# Designing a minibinder against a staphylococcal YueH protein

Our target is a YueH family protein from Staphylococcus auricularis, and the chain we are using may be just one domain of it.

Here is the target sequence: MKIRALPDAFNHARTYMMHHPDAHVYLIAIPDFEWSIELAEDASQNDVEETLVLHLFSEMDEPQATLLASYISNWIFEDKGANE

The site is a mostly helical stretch from Glu50 to Thr66, with Met60 and Asp61 in a loop. It offers the hydrophobic side chains of Val53, Leu54 and Phe57, alongside His55 and acidic residues such as Glu50 and Glu62.

And here is the starting binder, 79 residues long: SREVREVFRELLEGLGRARGPEEARELADKLLYFVRRFFERGELEEAIRIIEEFIAEVGSEAVRAEARRLIAAVRRLMQ

This is the structural model for those sequences.
Amino acid sequence: MKIRALPDAFNHARTYMMHHPDAHVYLIAIPDFEWSIELAEDASQNDVEETLVLHLFSEMDEPQATLLASYISNWIFEDKGANE
Amino acid sequence: SREVREVFRELLEGLGRARGPEEARELADKLLYFVRRFFERGELEEAIRIIEEFIAEVGSEAVRAEARRLIAAVRRLMQ
Repeated sequence: MKIRALPDAFNHARTYMMHHPDAHVYLIAIPDFEWSIELAEDASQNDVEETLVLHLFSEMDEPQATLLASYISNWIFEDKGANE
Repeated sequence: SREVREVFRELLEGLGRARGPEEARELADKLLYFVRRFFERGELEEAIRIIEEFIAEVGSEAVRAEARRLIAAVRRLMQ
């Protein structure tokens, strides 16, 4: 399990990432937003970004959702590269 | 897609909790934007059916009026 603070735009909210290889998912949780999501391990980065924007749509304006989706997707794909 | 319909239903529940005509209008405008952004052209009839199911359950006249306006707007996208 890994933890990062989000950028200033999101008040440095603590974000948790868990890769669960047996379940084939990444779990992302942001407690300050009371929000979490499971993302398919085999999804492309573009698919991850679109899924994140879709599910963040109820939480924030689309420009903010796009920014956050980009940050999270980059983190997931950075993690994939580091752990191979 | 199934995920799009699930999120759409969540947003409609938010419209159902609107506290007055102004909030209902704002939420309906957000829902129209959501439909334009995430529903494929061939899925617009399904979006209308989901809104119709919502109208049958809602008790607020202001919310029903905005939901009917939303249906009309979605139908314009189909033309």

From the binder's first helix, Val4 and Val7 rest on the target's Leu54, while Leu11 meets Phe57 and Ser58. From its second helix, Phe34 and Phe38 cover Leu54 and Phe57. The binder's Lys30 hydrogen-bonds to the backbone of Phe57, its Tyr33 hydrogen-bonds to Glu62, and its Arg37 forms salt bridges with Glu50 and Glu62.

Every structure you will meet is a computer model, and every effect on binding is predicted from those models, not measured. Mutations are always in the binder, and each mutant is built on and compared with the best design so far, which I'll call the current lead.

## Around the target's Phe57

We begin with Leu11Phe/Phe38Met. It seems, from the prediction, that this mutant binds much less strongly than the starting design. The binder's Leu11 and Phe38 both lie against the target's Phe57, and Phe38 also covers Leu54. The mutant has no reliable docked structure, so we cannot read its new contacts. A bulkier residue at 11 might crowd the interface, or a flexible methionine might replace the ring at 38 poorly, and we cannot separate those possibilities.

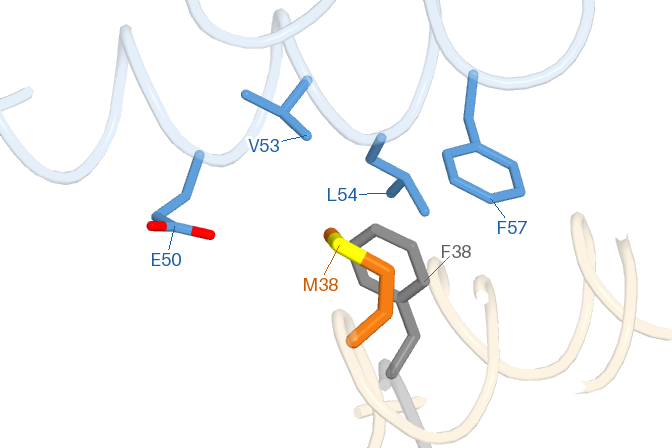
Phe38Met near the target's Glu50, Val53, Leu54 and Phe57, with the old side chain in gray, the new one in orange and target residues in blue. The close-ups each come from a single predicted structure, whose polar contacts are dashed; the text goes by what most predictions agree on, which may be fewer bonds.

Next comes Leu11Ile/Tyr33Phe. Benchmarked against the current lead, it ranks about equally for predicted binding. Isoleucine keeps leucine's contacts with the target's Phe57 and Ser58. Phenylalanine still lies against Phe57 and Glu62, but without a hydroxyl it cannot hydrogen-bond to the glutamate. The binder's Arg37 also loses its salt bridge to Glu62, and its Glu10 comes close to the like-charged Glu59 of the target. That all this costs so little suggests the tyrosine's hydrogen bond is dispensable. We keep the starting design.

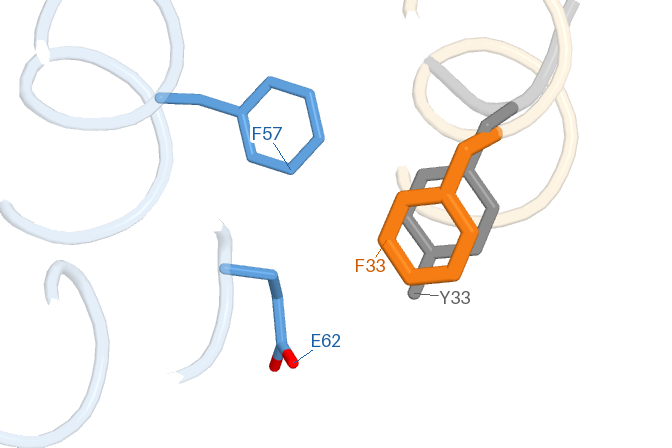
Tyr33Phe beside the target's Phe57 and Glu62.

Now take Glu3Asp/Lys30Arg. Predicted affinity after these mutations stands above that of the current lead. On the first helix, Glu3 only grazed the target's Thr51, Leu54 and His55, whereas Asp3 settles against His55 and hydrogen-bonds to it. A carboxylate is a natural partner for a histidine ring. On the second helix, Arg30 does what lysine did, touching Phe57 and bonding to its backbone. The histidine contact is the visible gain, though either mutation could contribute. Both go forward in our new lead.

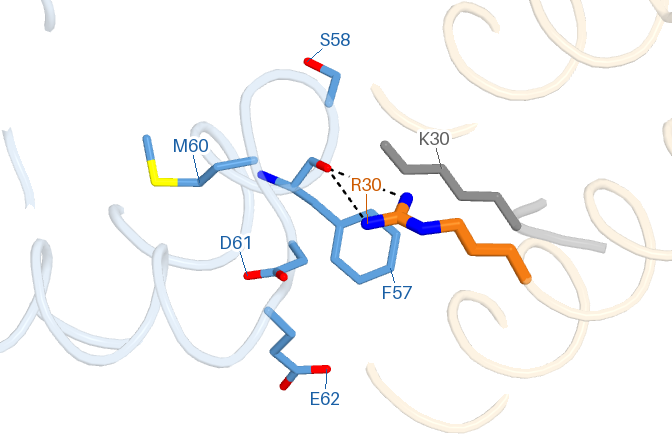
Lys30Arg with the target's Phe57, Ser58, Met60, Asp61 and Glu62.

## The edge by the target's Glu62

Here's the takeaway for Glu10Val/Tyr33Ala: predicted binding holds steady. The binder's position 10 only brushes the target's Ser58, whichever residue it carries. Alanine at 33 gives up the hydrogen bond to Glu62 and nearly all contact with Phe57. Elsewhere in the binder, Arg37 gains contact with Val53 and a hydrogen bond to Thr66, while Asp3 loses its bond to His55 and Arg30 stops leaning on Phe57. Gains and losses may be cancelling, and the lead stays as it is.

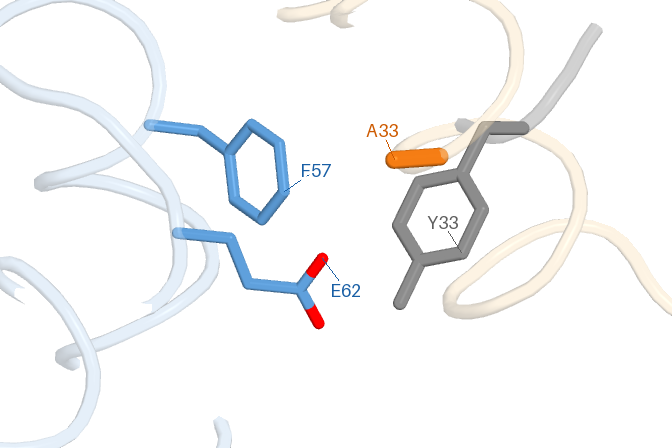
Tyr33Ala next to the target's Phe57 and Glu62.

Consider the same alanine in other company, Arg5Lys/Pro21Glu/Tyr33Ala. On this prediction, the mutations would make binding essentially no different. The binder's positions 5 and 21 have no lasting contact with the target before or after. Ala33 only skims Phe57, Asp3 lets go of His55, and Arg30 again stops leaning on Phe57. We adopt none of this, but the large ring at 33 looks increasingly optional.

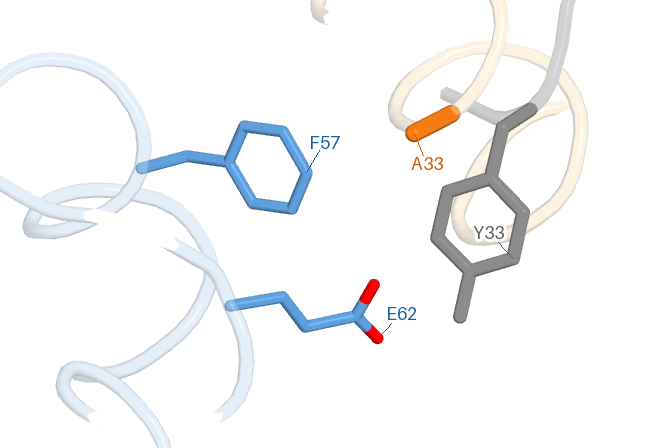
Tyr33Ala and the target's Phe57 and Glu62.

## The patch formed by the target's Leu54 and Phe57

We turn to Tyr33Leu/Phe38Leu. In the model, it seems that this mutant binds far less strongly than the current lead, and it finds no convincing placement. In the lead, Tyr33 meets the target's Phe57 and Glu62, and Phe38 spans Val53, Leu54 and Phe57. Since position 33 has tolerated both phenylalanine and alanine, suspicion falls on 38. A smaller, branched leucine may be unable to cover the same hydrophobic surface.

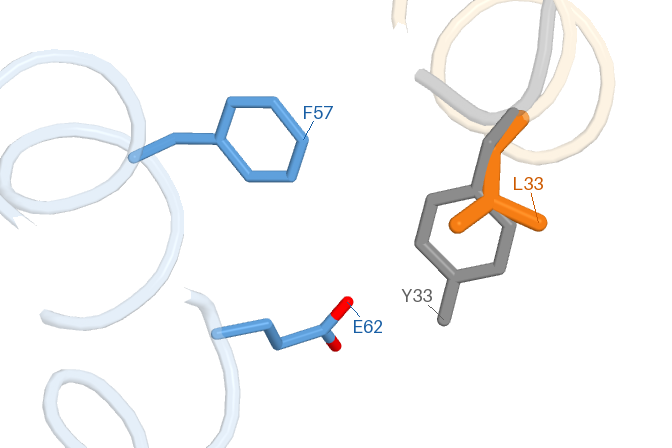
Tyr33Leu near the target's Phe57 and Glu62, with the mutant laid onto the earlier design's pose.

Then we have Val7Tyr/Phe34Leu. Set against the current lead, it ranks far lower for predicted binding. The binder's Val7 and Phe34 both sit on the target's Leu54, with Phe34 reaching Phe57 too. No trustworthy complex emerges after the swap. Tyrosine may be too large for the space valine occupied, but with a ring removed at the same time, we cannot assign the blame from this mutant.

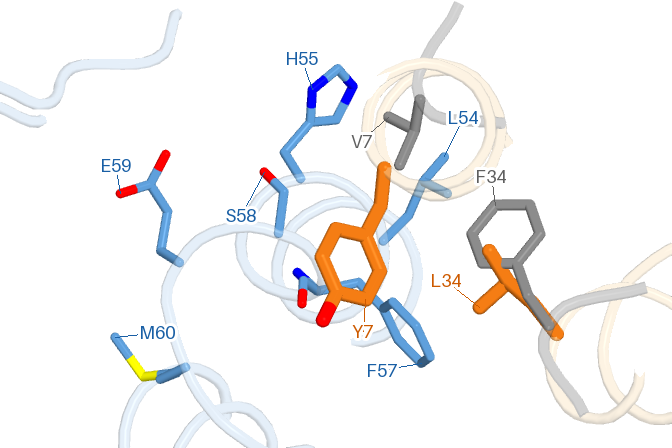
Val7Tyr/Phe34Leu laid onto the earlier design's pose, with the target's Leu54, His55, Phe57, Ser58, Glu59 and Met60.

Our next pair is Arg30Lys/Phe34Val. Computed affinity here stands far below that of the current lead, and the binding arrangement is uncertain. Lysine at 30 made the same backbone bond as arginine in the starting design, so valine is the likelier cause. It is short, branches close to the backbone and suits helices poorly, and it may fail to reach the target's Leu54 and Phe57.

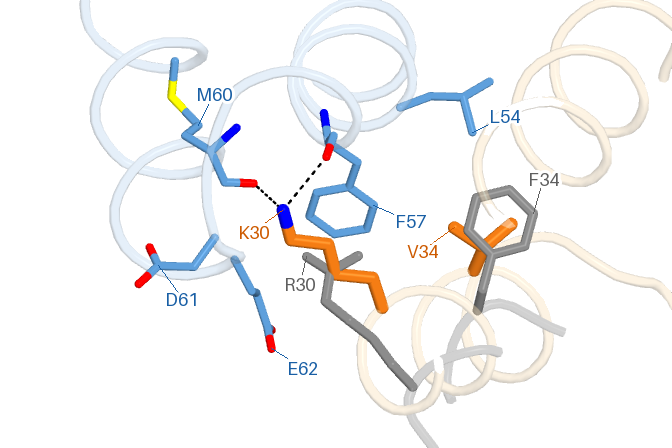
Arg30Lys/Phe34Val with the target's Leu54, Phe57, Met60, Asp61 and Glu62.

Here's what we take from Tyr33Met/Phe34Tyr/Arg37Asn: predicted binding deteriorates sharply. Again there is no dependable structure, so we reason from chemistry. Methionine removes the hydroxyl at 33, tyrosine brings one toward the target's hydrophobic Leu54 and Phe57, and a short, neutral asparagine cannot form arginine's salt bridges to Glu50 and Glu62. Either of the last two changes could plausibly be costly.

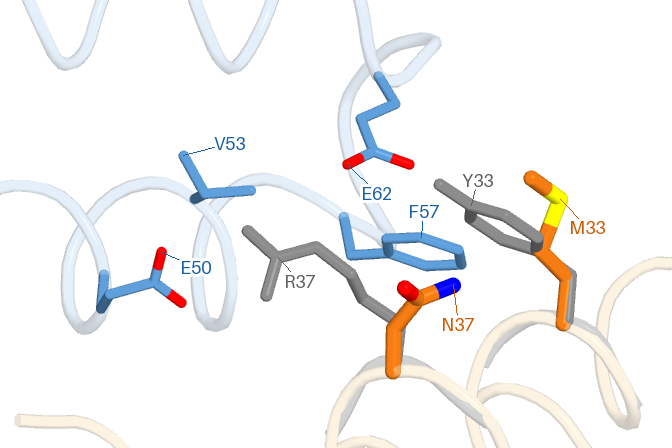
Arg37Asn and Tyr33Met laid onto the earlier design's pose, near the target's Glu50, Val53, Phe57 and Glu62.

## The target's His55 and its neighbours

Let's look at Asp3Glu/Tyr33Ala. On this prediction, the pair would make binding stronger. Glutamate returns to the binder's position 3, and now it keeps the hydrogen bond to the target's His55 while also lying against Leu54. Ala33 loses Glu62 but stays in contact with Phe57. Remember that Asp3 lost its histidine bond in both earlier Ala33 mutants. The longer glutamate may keep it within reach when the tyrosine is gone. Because Glu3 only grazed the target at the start, context evidently matters. This is our new lead, differing from the start by Lys30Arg and Tyr33Ala.

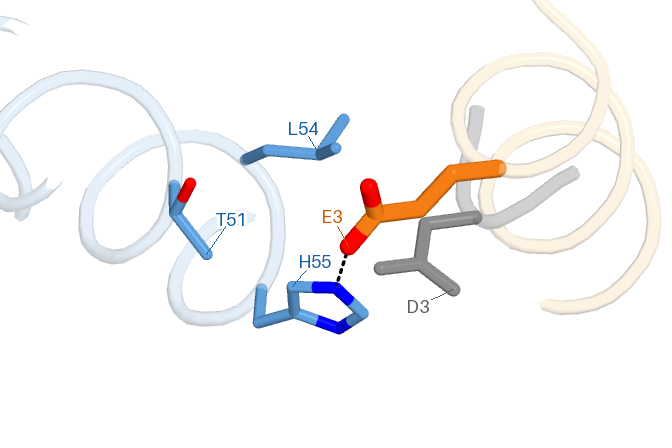
Asp3Glu with the target's Thr51, Leu54 and His55.

Now for Val7Gln/Glu26Ala. It seems that this mutant's modelled binding is about as strong as the current lead's. Glutamine keeps valine's contact with the target's Leu54 and extends to His55, though without a hydrogen bond. The binder's position 26 makes no persistent contact either way. So position 7 accepts a longer, polar side chain, but the lead does not change.

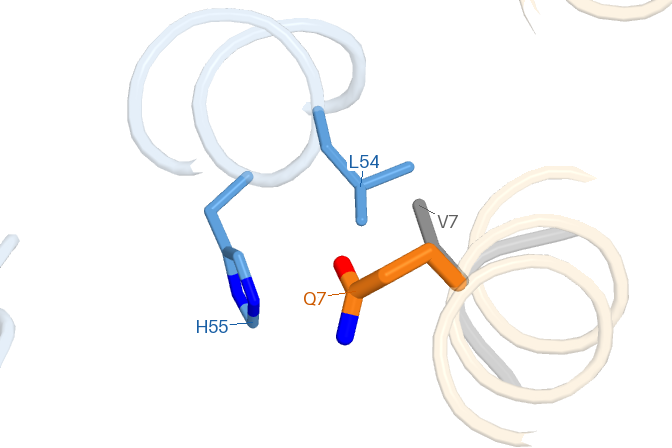
Val7Gln beside the target's Leu54 and His55.

We follow with Val7Gln/Ala33Ser/Phe34Leu. Benchmarked against the current lead, this mutant ranks higher for predicted binding. Gln7 touches the target's Leu54 and His55, and this time its amide hydrogen-bonds to the histidine. Ser33 adds Glu62 to alanine's contact with Phe57, and Leu34 covers Leu54 and Phe57 as phenylalanine did. The binder's Arg30 also gains contact with Asp61, while its Leu11 leaves Ser58.

Perhaps the smaller leucine lets the helices settle so that glutamine can make its bond, although the credit belongs to the set. Leucine is clearly acceptable here, which points to Tyr7 as the likelier problem in Val7Tyr/Phe34Leu. All three mutations join the lead.

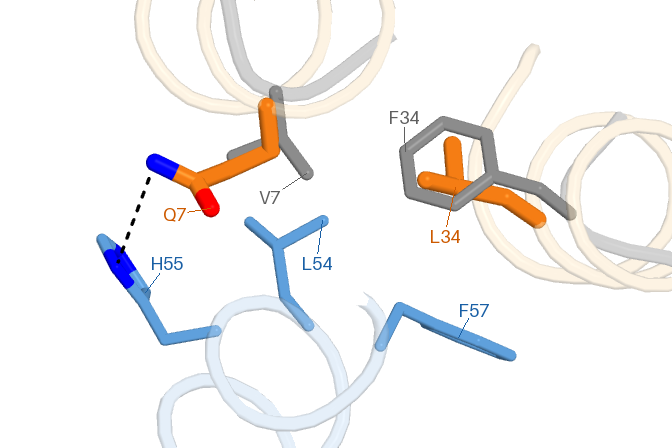
Phe34Leu and Val7Gln with the target's Leu54, His55 and Phe57.

## The binder's position 34 and its surroundings

For Leu34Ala/Arg37Met/Phe38Leu, predicted affinity stands far below that of the current lead. The mutations shrink both binder side chains covering the target's Leu54 and Phe57, and remove the charge that pairs with Glu50 and Glu62. The model cannot place the mutant with confidence. Losing hydrophobic cover and salt bridges together is a plausible explanation, though we cannot apportion the damage.

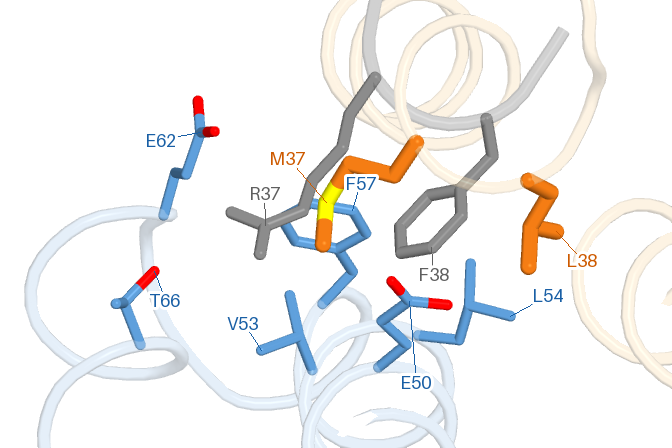
Arg37Met and Phe38Leu with the target's Glu50, Val53, Leu54, Phe57, Glu62 and Thr66.

Here's the takeaway for Leu34Phe/Ile55Val: computed binding deteriorates greatly. Phenylalanine touches the same target residues as leucine, Leu54 and Phe57. But the binder's Arg30 loses Met60 and Asp61, and its Ser33 loses Phe57, as though the larger ring were easing that end of the helix away. The binder's Ile55 is on its third helix, with no regular target contact, so any effect of valine there is probably indirect.

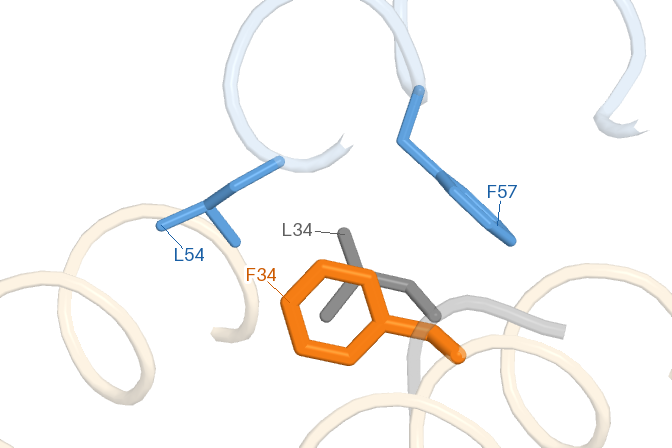
Leu34Phe against the target's Leu54 and Phe57.

Next is Ser33Ala/Leu34Phe/Arg69Glu. On this prediction, the mutations would make binding weaker. Ala33 keeps the target's Phe57 but loses Glu62, and Phe34 has the same partners as leucine. Position 69, on the binder's fourth helix, has no stable contact with the target in either form. The contact changes are small and explain the drop only partly.

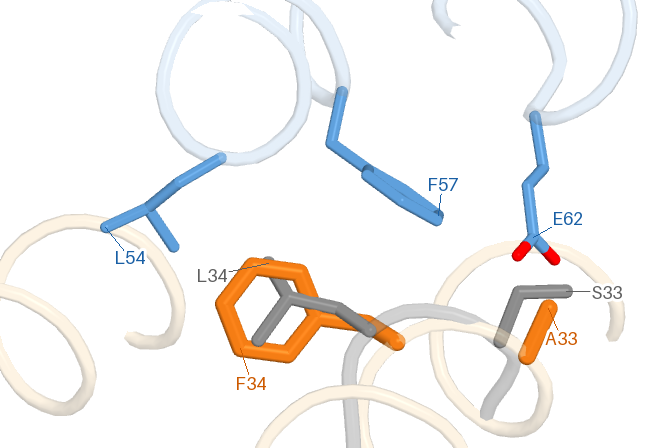
Leu34Phe and Ser33Ala with the target's Leu54, Phe57 and Glu62.

Then comes Gly20Ser/Ser33Ala/Leu34Phe. It seems from the calculation that this mutant binds less strongly than the current lead. Position 20 is in a binder loop and does not engage the target. Phe34 still covers Leu54 and Phe57, but Ala33 only brushes Phe57 and Glu62, and Arg30 loses Asp61. Each return to phenylalanine has fared worse, which suggests leucine suits this lead better, although the change never comes alone.

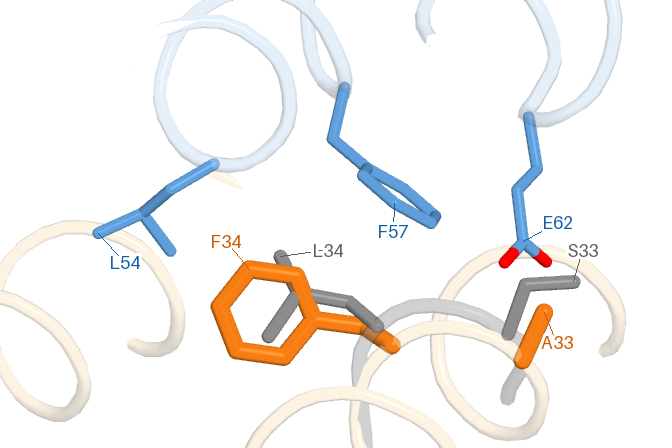
Leu34Phe and Ser33Ala near the target's Leu54, Phe57 and Glu62.

Now consider Gln7Ser/Leu34Gln. Measured only against the current lead's prediction, this mutant ranks far lower for binding, and no reliable complex forms in the model. Serine is probably too short to reproduce glutamine's reach to the target's Leu54 and His55. Glutamine at 34 would put a polar amide against Leu54 and Phe57, where it has little to bond with. Either could account for the loss.

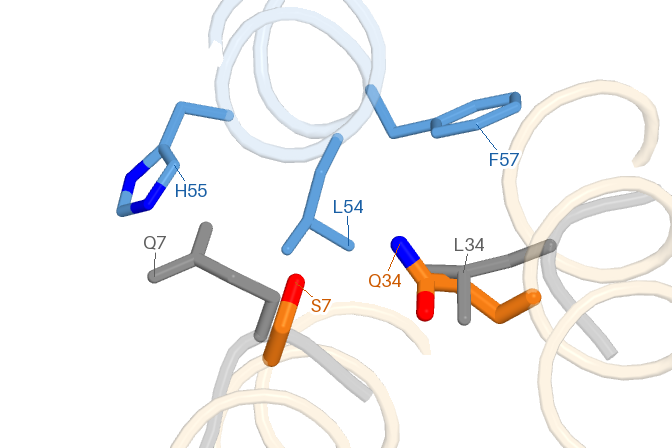
Gln7Ser/Leu34Gln laid onto the earlier design's pose, with the target's Leu54, His55 and Phe57.

## What this target asks of a binder

The best design overall is the lead we reached with Val7Gln/Ala33Ser/Phe34Leu. Relative to the start it carries Val7Gln/Lys30Arg/Tyr33Ser/Phe34Leu. Its predicted binding is far better, and its interface is modelled with confidence.

Here is its sequence: SREVREQFRELLEGLGRARGPEEARELADRLLSLVRRFFERGELEEAIRIIEEFIAEVGSEAVRAEARRLIAAVRRLMQ

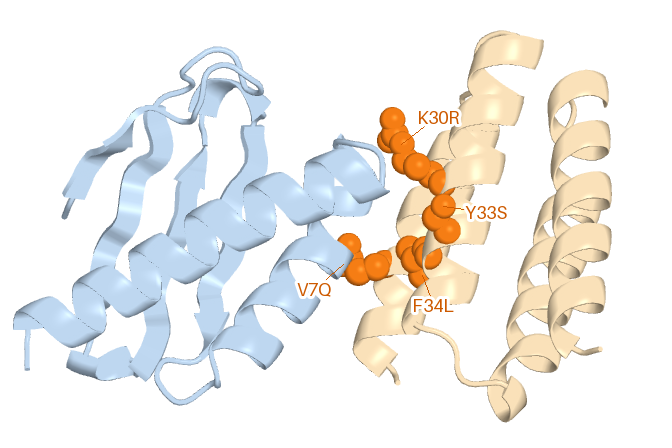
The whole final complex, with the target in pale blue, the binder in pale orange and side chains that differ from the start as orange spheres.

The predictions favor a hydrophobic centre over the target's Val53, Leu54 and Phe57, supplied by the binder's Leu34 and Phe38, with Val4 alongside. Keep the ring at 38, since every mutant replacing it fared far worse, albeit always with other changes. At 34, phenylalanine is workable and leucine appears preferable in the final setting, while mutants with smaller or more polar residues fared badly.

Around that centre, they favor polar side chains with reach. The binder's Glu3 and Gln7 lie along Leu54 and hydrogen-bond to His55. Its Arg30 bonds to the backbone of Phe57 and meets the Met60 and Asp61 loop, and its Arg37 pairs with Glu50 and Glu62. Position 33 can be small, with serine enough to touch Phe57 and Glu62.

Finally, the predictions favor avoiding a bulky ring or a very short residue at 7, extra bulk at 11 and loss of the charge at 37, though each of those cautions comes from combined mutations. Whether any of these designs really binds remains a question for experiment.